Biochemist: The target is an elongation factor EFG domain-containing protein from Steroidobacteraceae, and the binder is a nanobody.

Target: MHPELPIECRCWHRHERFQLAFARQAMEVLPRREDTAFAAGARGLTLLAETEMALERPLRVLREVYGNALGIDPPAIRYRHGAEIEEPHMGLRVLCAPQYFDAVRRDLYLRTASIMDAEVNRSFGIVRATGPQVALFGFPDRLIQLTQGQGKLVMWLSHYAPVQEPPPGGSAA

Starting nanobody: QLQLVESGGGLVQAGGSMRLSCAASRNIGDLYAGWHRQAPGKQRELVAKIIGDLTYYADSVKGRFTISRDNTKNTVYLQMNSLKVEDTAVYYCAARDVIRGAYYWGQGTQVTVSS

Where is the site?

Structural biologist: Mostly on target loops, around Tyr79 and from Val163 to Pro167, with helical residues such as Arg111 and Val134. Numbering is sequential along each chain, not an antibody scheme. Every structure and effect on binding here is computed, not measured.

Biochemist: The first step pairs p.Tyr32Asn in CDR1 with p.Gly101Tyr in CDR3. Tyr32 hydrogen-bonds to target Glu165 and rests against Pro166; Gly101 grazes target Val134. Are they tolerated without loss of affinity?

Structural biologist: No, predicted affinity falls sharply, and no reliable pose emerges. Losing the tyrosine's contacts or crowding the glycine's position could each be responsible.

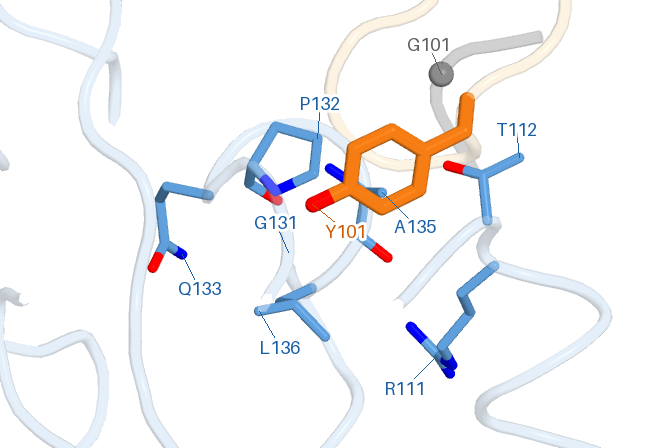
Binder p.Gly101Tyr, overlaid on the parent pose near target Arg111, Pro132 and Ala135, with the old residue gray, the new orange and the target blue. Dashes in these pictures mark polar contacts in a single prediction; the discussion ignores those that don't recur across predictions.

Biochemist: Evaluate p.Asp30Pro in CDR1 with p.Gly52Tyr in CDR2, where both original residues brush target Tyr79: better, worse or equivalent?

Structural biologist: A far worse binder in prediction, with no dependable placement. Proline restricts the backbone and tyrosine adds bulk, so either might distort its loop.

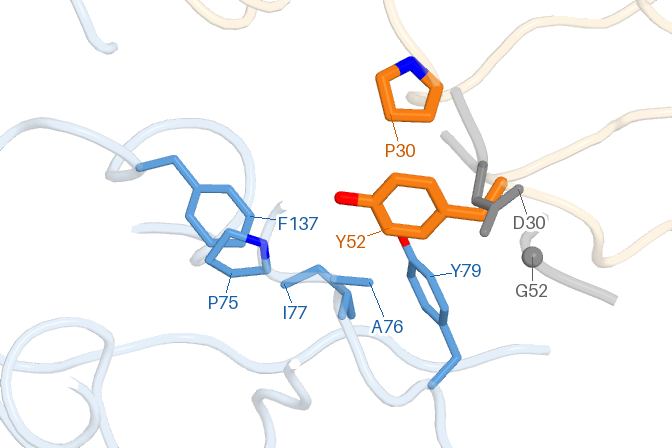
Binder p.Asp30Pro and p.Gly52Tyr with target Ala76, Ile77 and Tyr79.

Biochemist: CDR2's Leu54 lies against target His81 and Ile85, while CDR3's Arg96 salt-bridges to target Glu87 and touches Val134. Could p.Leu54Gly with p.Arg96Gly boost binding?

Structural biologist: No, they likely reduce it greatly. The pose is uncertain, plausibly because the glycines remove both nonpolar packing and a charge pair.

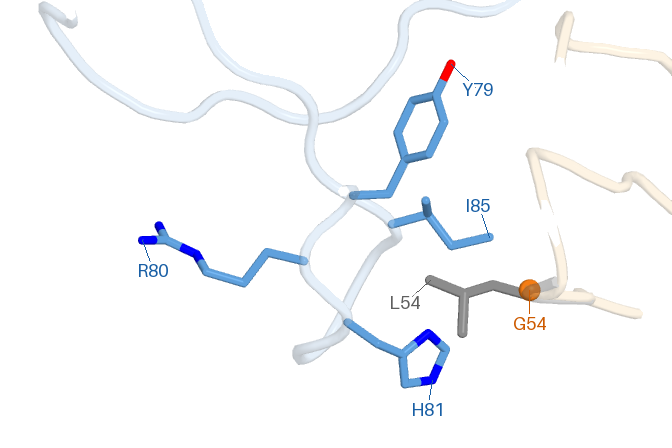
Binder p.Leu54Gly, overlaid on the parent pose beside target His81 and Ile85.

Biochemist: CDR2's Tyr56 skims target Ile85. CDR3's Tyr103 hydrogen-bonds to the target's Gln164 backbone and leans on Pro166 and Pro167. Can p.Tyr56Ile with p.Tyr103Ser out-bind the parent sequence?

Structural biologist: No, it is predicted to fall far short, without a settled pose. Aromatic rings pack well against prolines, which serine probably cannot imitate.

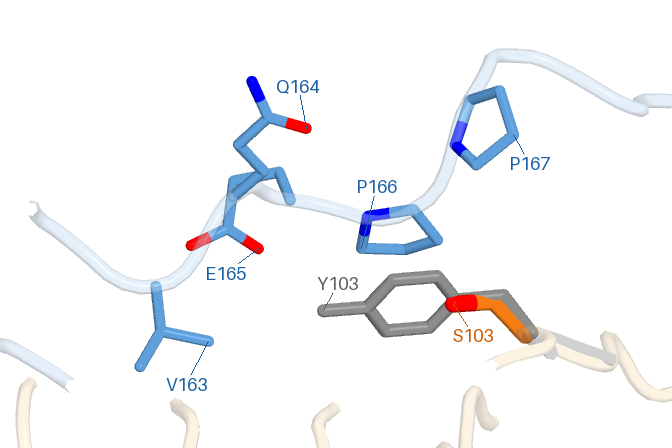
Binder p.Tyr103Ser, overlaid on the parent pose beside target Gln164, Pro166 and Pro167.

Biochemist: CDR2's Ile51 nestles among target Tyr79, Ile85 and Val163. Does p.Ile51Thr, with p.Tyr103Val at the proline contact, damage the interface?

Structural biologist: Yes, binding likely suffers badly. No trustworthy contacts emerge, but threonine may be too polar for that patch, and valine too short to replace the ring.

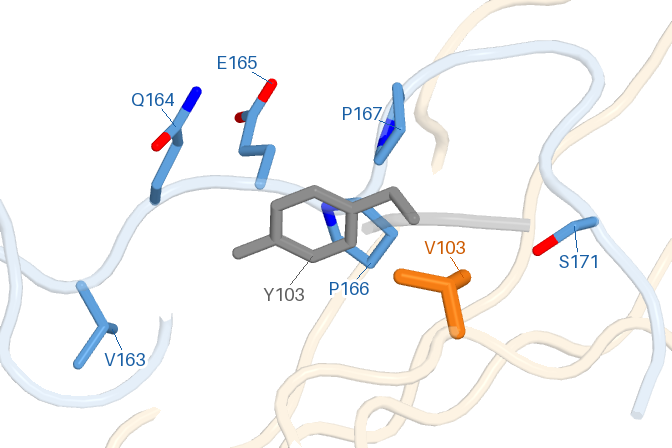
Binder p.Tyr103Val with target Gln164, Pro166 and Pro167.

Biochemist: CDR1's Leu31 touches target Val134. Is p.Leu31Phe tolerated alongside p.Tyr103Gly?

Structural biologist: No, much of the computed affinity is lost, along with any clear pose. Stripping the side chain from beside the target prolines is a plausible cause, though phenylalanine may contribute.

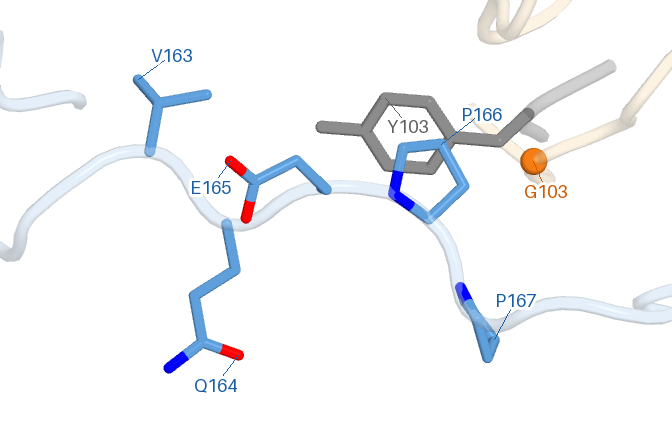
Binder p.Tyr103Gly with target Val163 through Pro167.

Biochemist: How would you rate p.Ile51Trp with p.Tyr103His, at that same nonpolar patch and proline pair?

Structural biologist: As a much poorer predicted binder that cannot be placed reliably. Tryptophan may overfill the patch, and histidine offers a smaller, more polar ring than tyrosine.

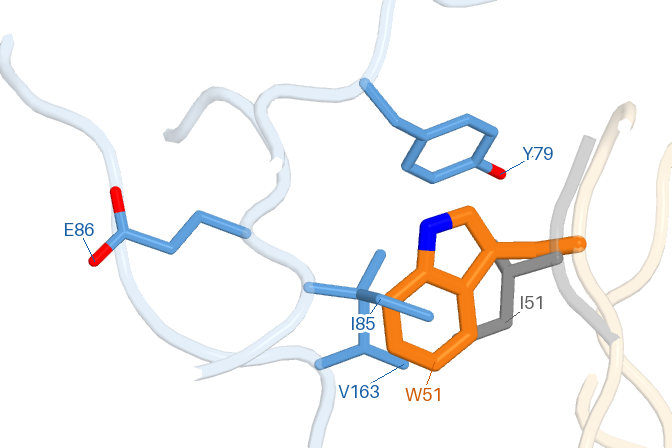
Binder p.Ile51Trp, overlaid on the parent pose among target Tyr79, Ile85 and Val163.

Biochemist: Could p.Tyr32Asn with p.Tyr103Phe strengthen binding? Both tyrosines meet target Pro166.

Structural biologist: No, binding likely drops steeply, and the pose is unresolved. Phenylalanine keeps the ring without the hydroxyl, but the accompanying asparagine prevents us from blaming that difference.

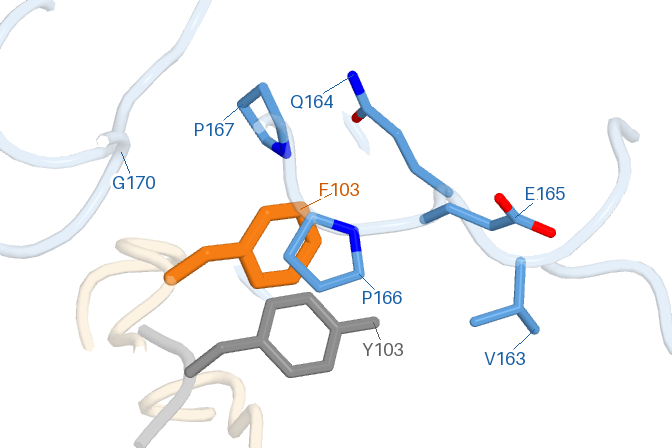
Binder p.Tyr103Phe with target Gln164, Pro166 and Pro167.

Biochemist: CDR3's Arg100 salt-bridges to target Asp107 and lies against the similarly charged Arg111. Can p.Arg100Thr, with p.Leu31Val at the Val134 contact, beat the parent sequence?

Structural biologist: No, they roughly tie in prediction, so the parent stays. Val31 still meets target Val134, and Thr100's backbone hydrogen-bonds to target Thr112. That bonding and reduced repulsion may offset the lost salt bridge.

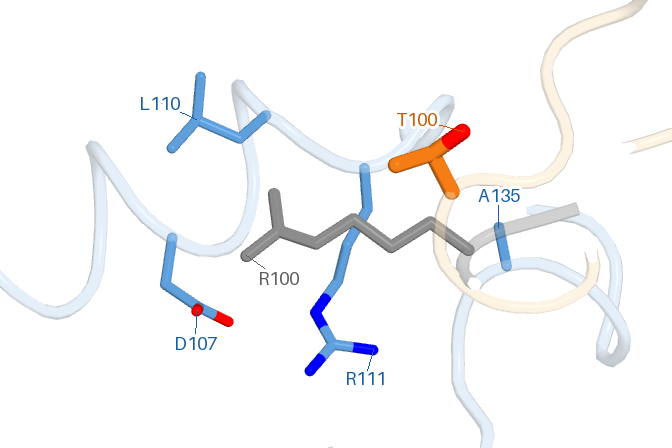
Binder p.Arg100Thr with target Asp107, Leu110 and Arg111.

Biochemist: Does affinity survive p.Tyr32Trp with p.Gly101Ile, at the positions facing target Glu165 and Val134, respectively?

Structural biologist: No, modelled affinity plunges, leaving no credible pose. Both mutations add bulk, and tryptophan lacks tyrosine's hydroxyl, so fit or hydrogen bonding might suffer.

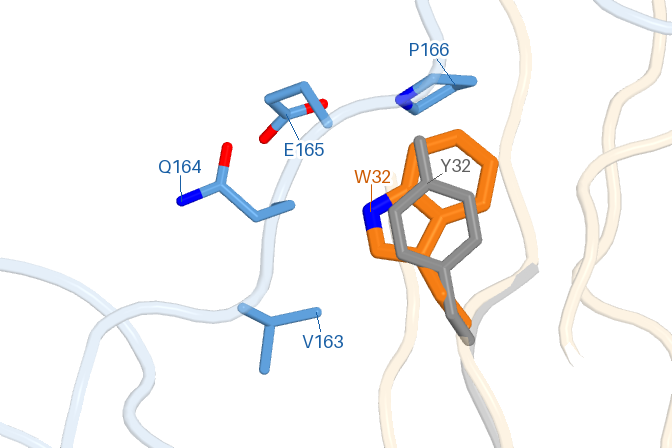
Binder p.Tyr32Trp with target Val163 through Pro166.

Biochemist: CDR2's Lys49 forms a salt bridge with target Glu165. Is p.Lys49Gly, with p.Leu31Ile beside target Val134, better, worse or equivalent?

Structural biologist: Far worse by computation, with the placement in doubt. I suspect the missing charge pair more than the conservative isoleucine, although neither is isolated.

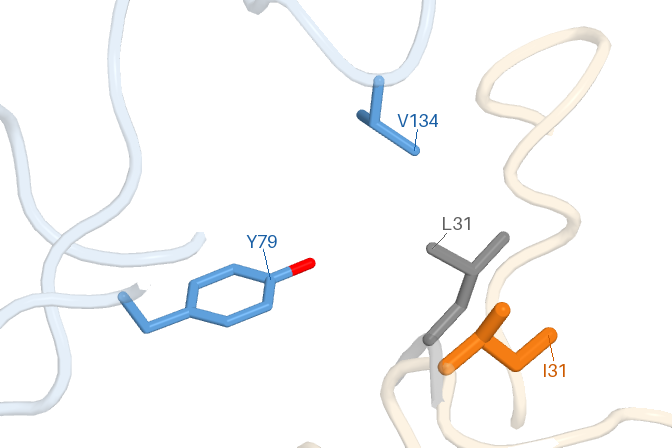
Binder p.Leu31Ile with target Tyr79 and Val134.

Biochemist: Could p.Gly101Tyr, near target Val134, enhance binding together with p.Tyr103Met at the prolines?

Structural biologist: No, it likely weakens severely, with no convincing arrangement. Flexible methionine may replace a flat ring poorly, or position 101 may lack room.

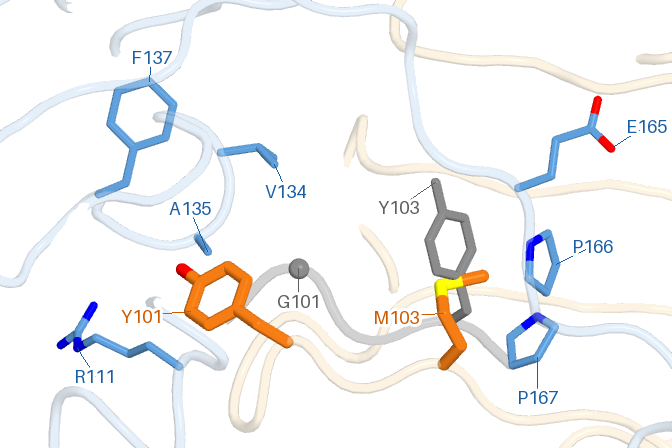
Binder p.Gly101Tyr and p.Tyr103Met with target Arg111, Val134, Pro166 and Pro167.

Biochemist: CDR2's Thr55 lightly contacts target His81 and Ile85. Can you tell me whether p.Thr55Arg, with p.Ile51Leu in the nonpolar patch, harms the interface?

Structural biologist: Yes, predicted binding suffers greatly. Yet Leu51 keeps isoleucine's partners, Arg55 makes no lasting contact, and binder Arg100 gains a hydrogen bond to the target's Asp107 backbone. These contacts do not explain the drop.

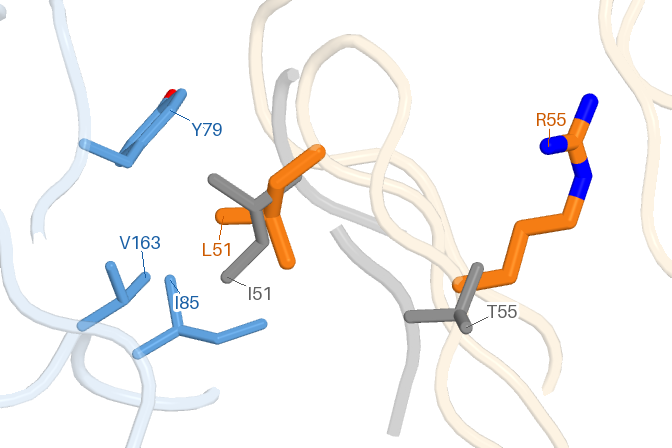
Binder p.Ile51Leu and p.Thr55Arg with target Tyr79, Ile85 and Val163.

Biochemist: Binder Asp30 only grazes target Tyr79, and CDR3's Ile99 has no consistent partner. Are p.Asp30Asn and p.Ile99Gly tolerated?

Structural biologist: Yes, and predicted affinity even improves greatly, making this the parent sequence. Asn30 rests on target Ala76 and hydrogen-bonds to Ile77's backbone, while its own backbone bonds to Tyr79. Gly99's backbone bonds to target Arg111 and the Val134 backbone.

Elsewhere, binder Lys49, Val98 and Tyr103 gain packing against target Glu165, Phe137 and Gln164, respectively. Binder Tyr32 and His36 lose packing against Glu165 and Pro166, and Arg100 loses its salt bridge. Glycine may let CDR3 settle closer, and asparagine can donate a hydrogen bond where aspartate cannot, but the credit cannot be divided.

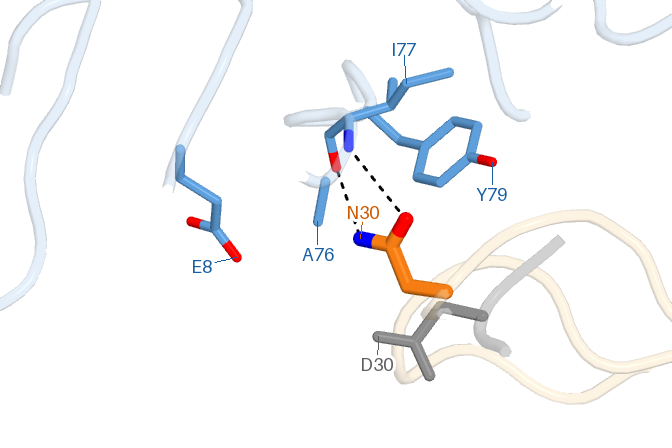
Binder p.Asp30Asn with target Ala76, Ile77 and Tyr79.

Biochemist: In CDR1, Asn27 brushes target Pro74, and Leu31 now touches target Ile77 and Val134. Evaluate p.Asn27Arg with p.Leu31Thr.

Structural biologist: A better predicted binder, so both join the parent sequence. Arg27 lies against target Pro74 and hydrogen-bonds to Pro75's backbone, while Thr31 retains Val134. Binder Tyr32 gains packing against target Val163 and Glu165, though Lys49 and Tyr103 give up their recent gains. Arginine's reach may help, but threonine could also matter.

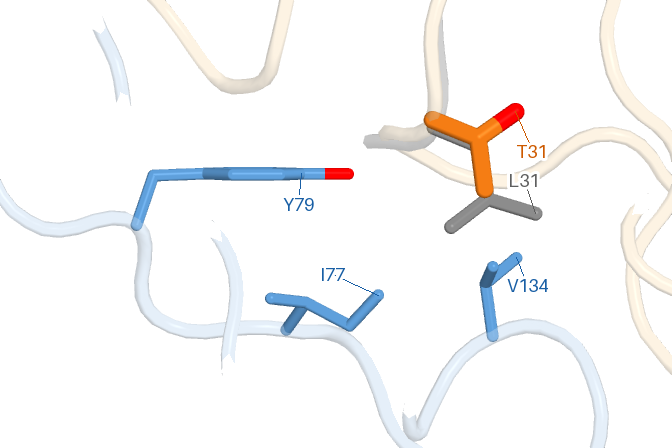
Binder p.Leu31Thr with target Ile77, Tyr79 and Val134.

Biochemist: In CDR3, Asp97 skims target Val134, while Arg100 now hydrogen-bonds to the target's Leu110 backbone and, through its own backbone, to Thr112. Could p.Asp97Tyr with p.Arg100Leu boost binding?

Structural biologist: No, binding likely stays about level, and neither is kept. Both new residues make only glancing contact. Binder Gly101 gains a backbone hydrogen bond with target Arg111, and Tyr103 packs against Gln164 again, perhaps compensating for arginine's lost bonds.

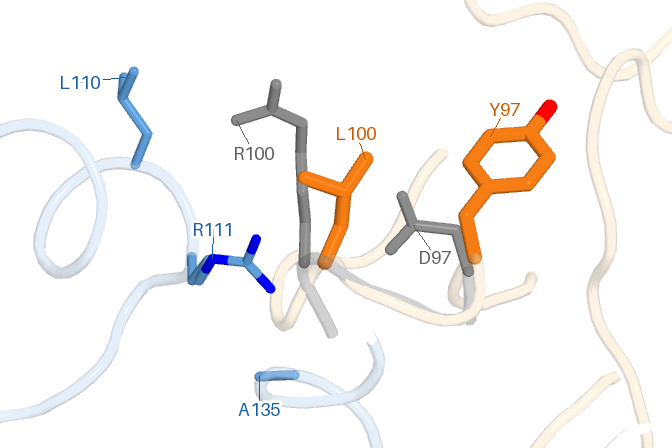
Binder p.Asp97Tyr and p.Arg100Leu with target Leu110, Arg111 and Ala135.

Biochemist: Which design comes out best?

Structural biologist: The one carrying p.Asn27Arg, p.Asp30Asn, p.Leu31Thr and p.Ile99Gly. It is predicted to bind far better than the start, with a confidently modelled interface.

Its sequence: QLQLVESGGGLVQAGGSMRLSCAASRRIGNTYAGWHRQAPGKQRELVAKIIGDLTYYADSVKGRFTISRDNTKNTVYLQMNSLKVEDTAVYYCAARDVGRGAYYWGQGTQVTVSS

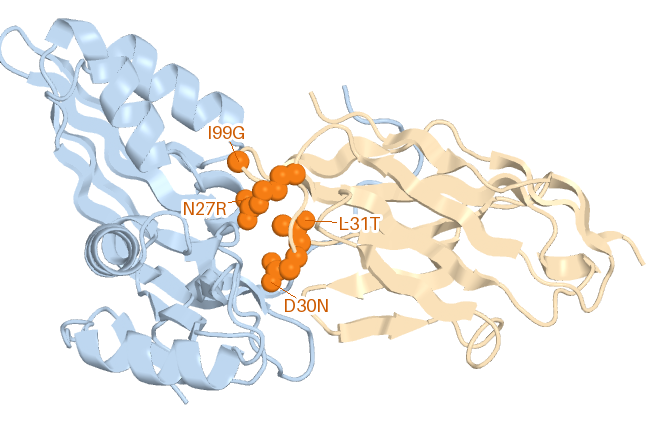
The whole final complex, with the target pale blue, the binder pale orange and side chains differing from the start as orange spheres.

Biochemist: So what does this target want from a binder?

Structural biologist: The predictions favor hydrogen bonds to its exposed backbone: long Arg27 reaching target Pro75, neutral Asn30 meeting Ile77, and flexible Gly99 approaching Val134. They also favor keeping the binder's aromatic Tyr32 and Tyr103, with framework Trp105, around target Pro166; medium-sized nonpolar Ile51 and Leu54 against target Ile85; and positive Lys49 and Arg96 opposite target Glu165 and Glu87.

Binder position 31 appears to accept valine or threonine, and position 100 need not be charged. The predictions argue against replacing those tyrosines, cutting the glutamate partners down to glycine, or enlarging binder Gly52 and Gly101, and even leucine at 51 is not clearly safe. Because the mutations all come in pairs, each single-position preference remains an inference.